Substitutions in a nanobody against a GntR family regulatory protein

Target, a regulatory GntR family protein from Pseudonocardiaceae, possibly a single domain of it: MYRQVADDIAAMVKSGELEQGSRLPAEYELMEIYAVSRPTIRSAMAELSKAGVVAVVRGRGTYVKRRS

Starting nanobody (VHH): DVQLVESGGGLVQPGGSLRLSCAASGFTFGFAIMGWFRQAPGKEREFIGAIIWKVGKTYYADSEQGRFTISRDNSKNTLYLQMNSLRPEDTAVYYCAKRDELSLAEIRSLGYAYWGQGTLVTVSS

Co-folded model of the target and the binder:
């Protein structure tokens, strides 16, 4: 499940549906949006962060990384 | 510039069906939250339901009884409201609306940032 969430978000970033530098919905909102557990969202965010798609900022949220 | 244009309203008999459309432009869709509202003559504007664009997850008013379905067509940038088993009390101007933020908080409130012009639905024999 977490790979499906990560792939969906990555596709939105690539297509421009999520703008560079923008903030993603909060963790609890993503849980509701995708109907998945908190660990699942955290795994998806970790995968996206590892891939350089997002930056997780402790206490602030998750942001789409800028591309130049 | 966000533009929302409703269409598909008209006169229908009780028990009939109607599909409203909302042509949307001027924003990035992604996790955009869009809603349908209505305002009957002499009444306050009331929330019908909302959808999160990309994933298609819907939220309906607590009073909703399964007669209305919200959907969207990503290829046409169009939001839909399918209304079935229509009753005279469904007579109203129907509006589509878009939130300015990605938060689910107050998704059922009137605090949407952008509104269409409305389309009139009249249910009468």
């Amino acid at each position: 499940m977490y790979r499906q969430v990560a792939d969906d978000i990555a596709a939105m970033v690539k297509s421009g549906e999520l703008e560079q530098g923008s903030r993603l919905p909060a963790e609890y909102e993503l849980m509701e949006i995708y109907a998945v557990s908190r660990p699942t969202i955290r795994s998806a965010m970790a995968e996206l962060s590892k891939a350089g798609v997002v930056a997780v900022v402790r206490g602030r949220g998750t942001y789409v990384k800028r591309r130049s | 510039d966000v533009q929302l244009v409703e269409s598909g309203g008209g006169l229908v008999q009780p028990g009939g069906s109607l599909r409203l459309s909302c042509a949307a432009s001027g924003f990035t869709f992604g996790f955009a939250i869009m809603g349908w509202f209505r305002q009957a003559p002499g009444k306050e504007r009331e929330f019908i339901g909302a959808i999160i664009w990309k994933v298609g997850k819907t939220y309906y008013a607590d009073s909703e009884q399964g007669r209305f379905t919200i959907s969207r067509d990503n290829s046409k940038n169009t939001l839909y409201l399918q209304m079935n088993s229509l009753r005279p009390e469904d007579t109203a101007v129907y509006y589509c609306a878009k939130r300015d933020e990605l938060s689910l908080a107050e998704i059922r409130s009137l605090g949407y940032a952008y509104w269409g012009q409305g389309t009139l639905v009249t249910v009468s024999s």

The site on the target combined hydrophobic residues from helices (Met12, Leu30, Ile33, Tyr34) and loops (Leu18, Pro25) with the acidic Glu17, Glu19, Glu29 and Glu32. Every structure and binding outcome here came from computation, and none from experiment. Numbering is sequential along each chain and follows no antibody scheme. All substitutions were in the binder, and each candidate was compared with the parent sequence, the best design up to that point.

Gly30Lys replaced a CDR1 glycine that only grazed target Met12 and Glu17. The candidate came out behind in the prediction. It could not be placed reliably on the target, so any reason was a guess: a long side chain may have lacked room, or the loop may have needed glycine's flexibility.

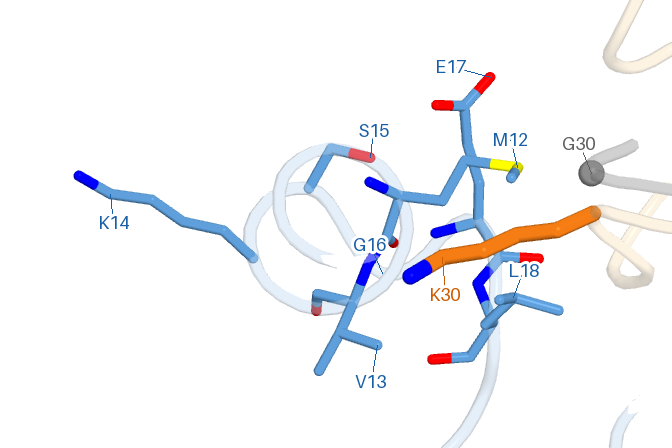
Gly30Lys overlaid on the parent pose, with the old residue in gray, the new in orange and target residues Met12 through Leu18 in blue. Here and below, any dashes link polar atoms that lie close in one sampled model; a bond that most other predictions lack is treated as absent in the text.

Phe31Arg+Ala105Val changed a CDR1 ring that lay against target Met12, Leu18, Pro25, Leu30, Ile33 and Tyr34, and a CDR3 alanine that brushed target Glu29. Computed binding went down, and no dependable pose emerged. Burying a charge in that hydrophobic patch was the likelier cause, though neither substitution was tested alone.

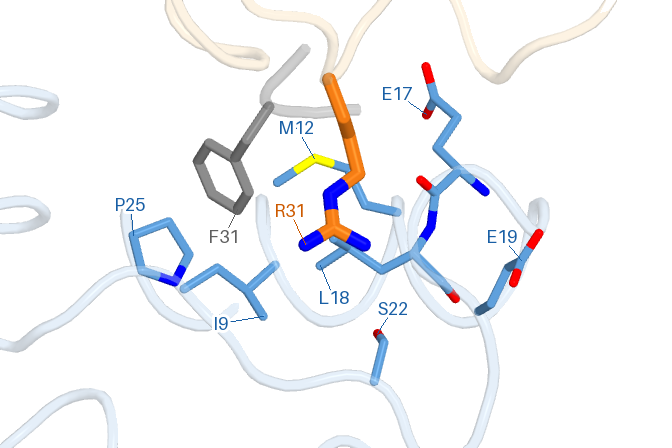
Phe31Arg overlaid on the parent pose, near target Ile9, Met12, Leu18 and Pro25.

Ile52Pro altered a CDR2 residue that rested on target Ile33. It was predicted to be deleterious. The binding geometry was uncertain, but proline may have both weakened that contact and distorted the backbone.

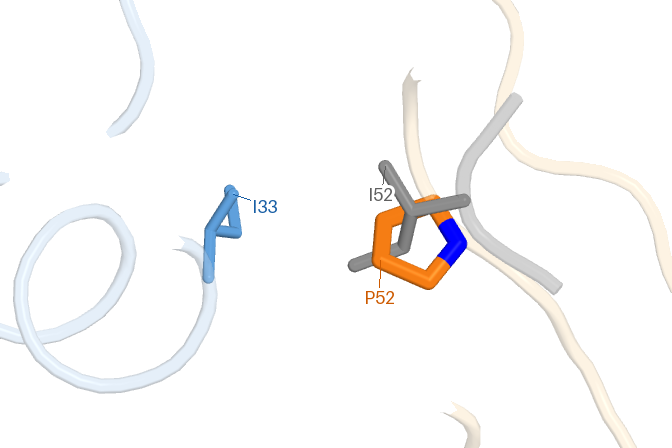
Ile52Pro beside target Ile33.

Leu104Asn exchanged a CDR3 leucine that leaned on target Glu29 and Glu32 and hydrogen bonded to Glu29 through its backbone. This candidate fell behind in the prediction, with no clear placement. The polar amide was probably a poorer match for the aliphatic stems of the glutamates.

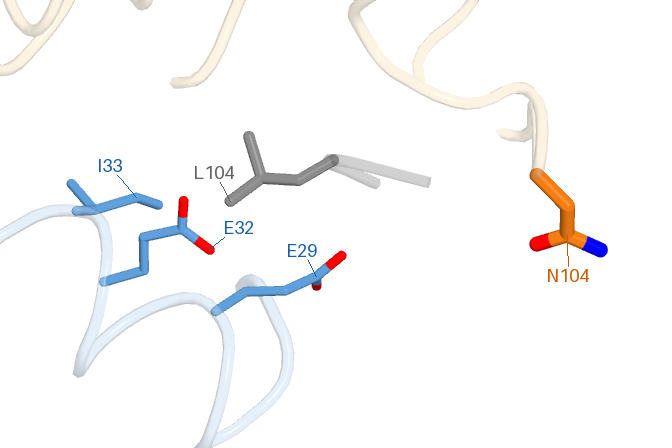
Leu104Asn overlaid on the parent pose, near target Glu29, Glu32 and Ile33.

Thr28Ala+Ser103Gly shortened a CDR1 threonine touching target Glu17 and Glu19, and a CDR3 serine hydrogen bonded to target Glu29. Computed binding went up, and the candidate became the parent sequence. Ala28 kept the Glu19 contact, while Gly103 scarcely reached Glu29. Binder Lys57 traded its packing against target Glu32 for a hydrogen bond to that residue's backbone. The smaller residues may have let the loops settle differently, but neither could be credited separately.

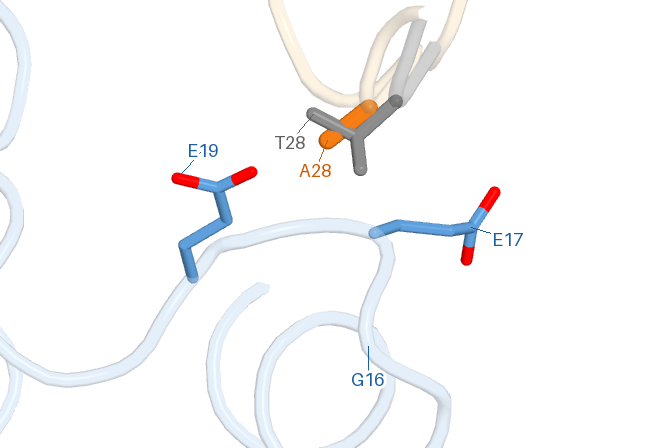
Thr28Ala beside target Gly16, Glu17 and Glu19.

Gly103Tyr put a ring where glycine had only skimmed target Glu29. It was predicted to be neutral and was not kept. Tyrosine made equally little contact, suggesting that it pointed away from the interface.

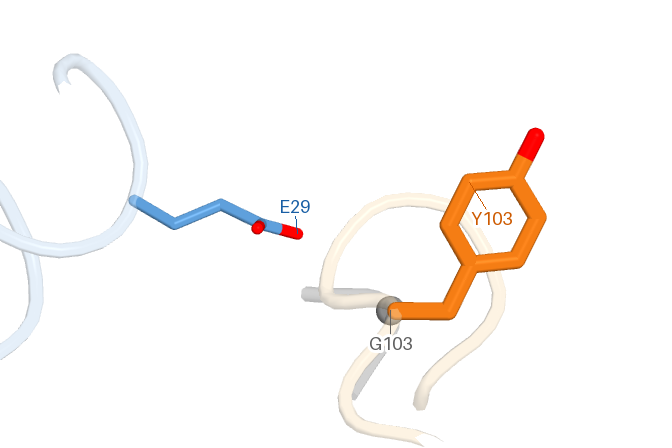
Gly103Tyr beside target Glu29.

Leu104Asn was then made in the updated parent sequence, where the leucine still lay along target Glu29 and Glu32. The substitution was predicted to be damaging. Again no reliable pose resulted, and the repeated loss suggested a need for nonpolar bulk here.

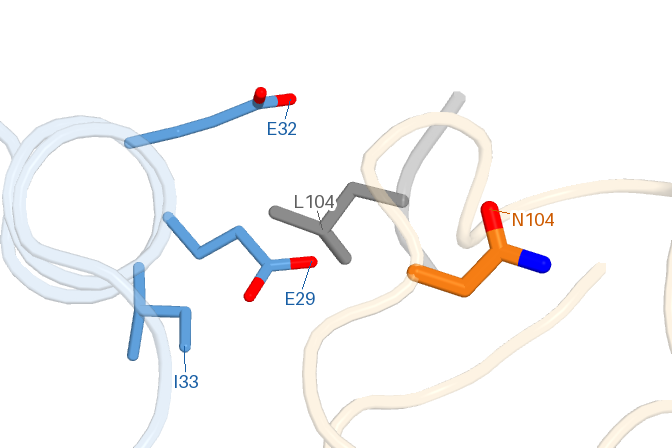
Leu104Asn overlaid on the updated parent pose, near target Glu29, Glu32 and Ile33.

Leu102Gly removed a CDR3 side chain that contacted target Pro25 and Glu29. Computed binding held roughly level, so the parent sequence stayed. Gly102 hardly met Glu29, and binder Val55 lost target Tyr34. Meanwhile binder Phe31 reached target Ile9, and the Gly103 backbone hydrogen bonded to target Glu29. These gains may have offset the losses.

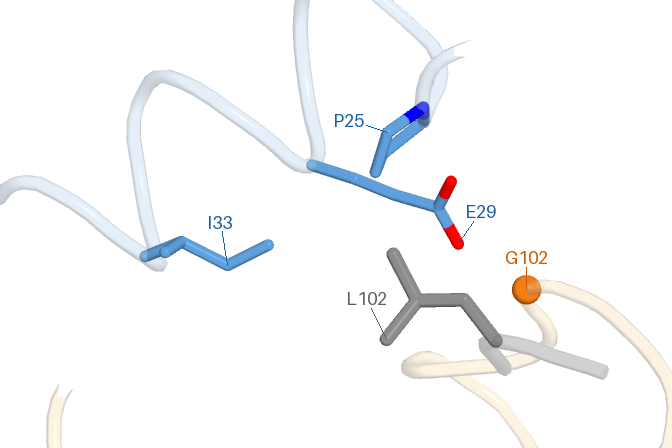
Leu102Gly beside target Pro25, Glu29 and Ile33.

Phe31Leu replaced the ring spanning the target's hydrophobic patch with a smaller aliphatic group. It was predicted to be tolerated, with no gain to carry forward. Leu31 retained only target Met12 and Pro25. Binder Leu104 picked up target Ile33, Leu102 lost target Glu29, and Lys57 returned from hydrogen bonding to packing against target Glu32. Neighboring residues may thus have compensated for the reduced coverage.

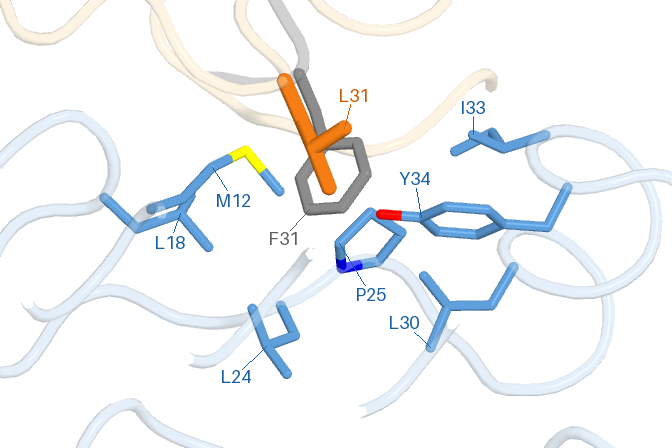
Phe31Leu among target Met12, Leu18, Pro25, Leu30, Ile33 and Tyr34.

Phe31Ile put leucine's isomer in place of the same ring, over the same patch. The candidate came out behind in the prediction and had no trustworthy pose. Since leucine had been tolerated, shape seemed to matter: isoleucine branches next to the backbone, where it may have fitted poorly.

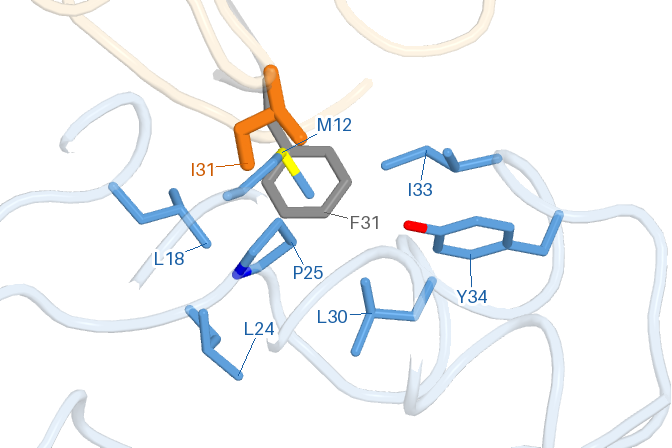
Phe31Ile overlaid on the parent pose, among target Met12, Leu18, Pro25, Leu30, Ile33 and Tyr34.

Leu102Arg brought a positive charge to the position touching target Pro25 and Glu29. Computed binding dropped. No firm placement showed whether arginine could pair with the glutamate. Because glycine had been neutral, the cost probably came from a bulky charged group near nonpolar surface more than from losing leucine.

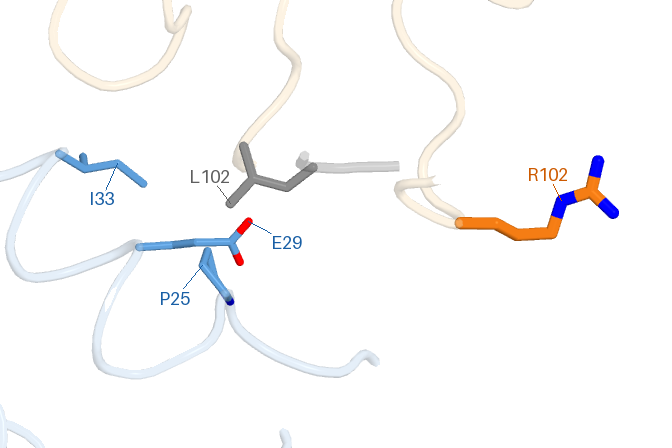
Leu102Arg overlaid on the parent pose, near target Pro25, Glu29 and Ile33.

Leu102Phe brought an aromatic ring to that same position by target Pro25 and Glu29. It was predicted to be advantageous and entered the parent sequence. Phe102 kept both contacts and added target Ile33, while binder Lys57 exchanged its hydrogen bond to target Glu32 for packing. The broader ring likely covered more of the hydrophobic surface.

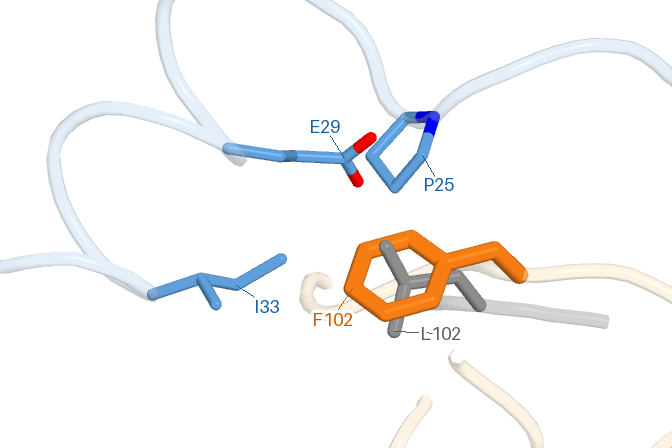
Leu102Phe beside target Pro25, Glu29 and Ile33.

Gly30Asn changed a glycine that by now formed a backbone-to-backbone hydrogen bond with target Glu17. Computed binding went down sharply, leaving the pose unresolved. Even a modest side chain may have blocked the close approach of the two backbones.

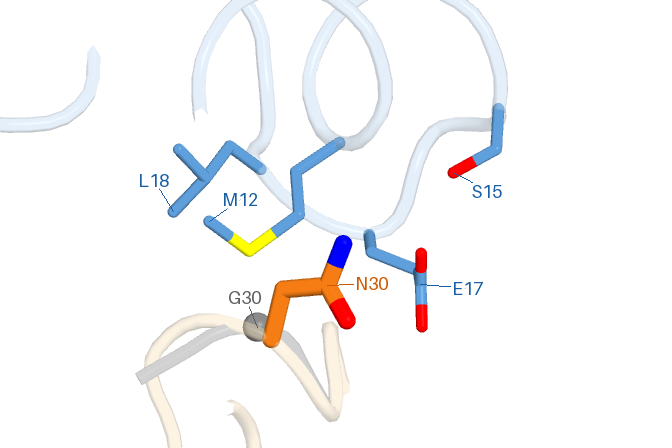
Gly30Asn overlaid on the parent pose, near target Met12, Ser15, Glu17 and Leu18.

Gly30Lys was also made in this parent sequence, at the glycine bonded to target Glu17. It came out far behind in the prediction, without a credible placement. Losses with both a neutral and a charged residue pointed to space or backbone shape as the probable constraint.

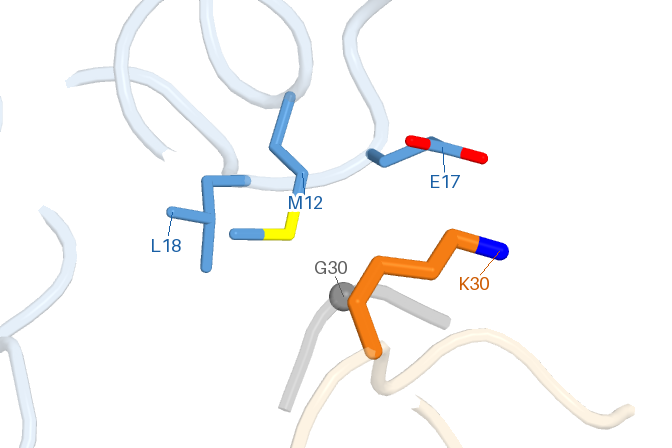
Gly30Lys beside target Met12, Glu17 and Leu18.

Met34Leu altered a CDR1 residue that had no persistent contact with the target. Computed binding rose by a large margin, and this candidate became the parent sequence. Leu34 made no persistent contact either, but binder Lys57 and Leu104 both gained packing against target Ile33. This position usually faces a nanobody's core, so leucine may have supported the loops better, though the contacts did not establish a mechanism.

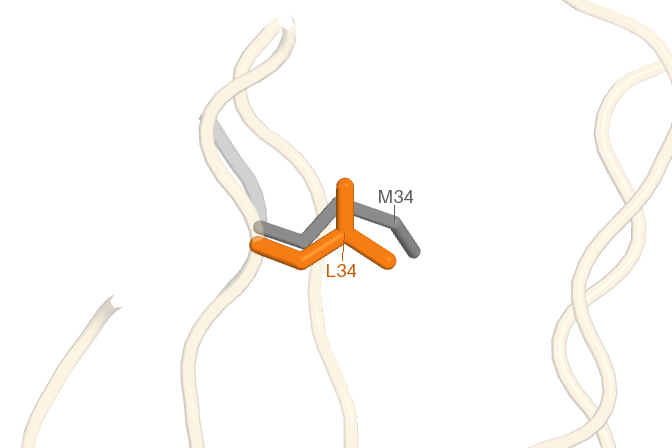
Met34Leu, with no target residue near enough to be drawn.

Phe31Met+Lys57Ala replaced the ring covering the hydrophobic patch, now including target Ile9, and a CDR2 lysine lying against target Glu32 and Ile33. The pair was predicted to be strongly deleterious and gave no reliable pose. Lost packing at either position could have been responsible, and their effects could not be separated.

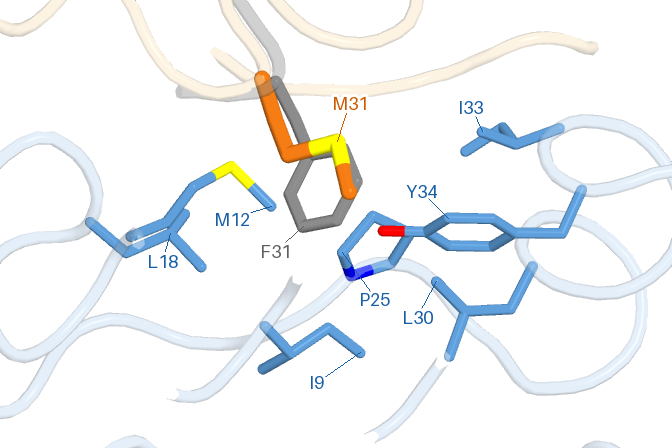
Phe31Met among target Ile9, Met12, Leu18, Pro25, Leu30, Ile33 and Tyr34.

The best design of the series carried Thr28Ala+Met34Leu+Leu102Phe+Ser103Gly. It came out far ahead of the start in the prediction, and its interface was modelled with moderate confidence.

Final sequence: DVQLVESGGGLVQPGGSLRLSCAASGFAFGFAILGWFRQAPGKEREFIGAIIWKVGKTYYADSEQGRFTISRDNSKNTLYLQMNSLRPEDTAVYYCAKRDEFGLAEIRSLGYAYWGQGTLVTVSS

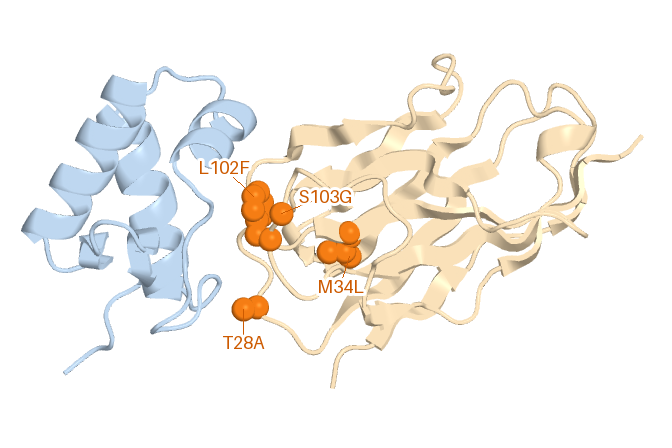
The whole final complex, with the target in pale blue, the binder in pale orange and side chains that differ from the start as orange spheres.

Overall, the predictions favored a binder that covered the target's hydrophobic patch with well-shaped nonpolar side chains. Binder Phe31 spanned the patch, with leucine a tolerated alternative, while Ile52, Val55, Lys57, Phe102 and Leu104 gathered around target Ile33. Polar contacts met the acidic rim: binder Lys54 formed a salt bridge with target Glu17, Tyr59 hydrogen bonded to target Glu32, and the backbones of Gly30 and Leu104 bonded to target Glu17 and Glu29, respectively. The predictions preferred glycine at binder position 30, leucine behind the interface at 34 and phenylalanine at 102. Small residues at 28 and 103 were favored as a pair, although 103 also accepted tyrosine. The choices to avoid, by the same predictions, were lysine or asparagine at 30, isoleucine at 31, proline at 52, arginine at 102 and asparagine at 104.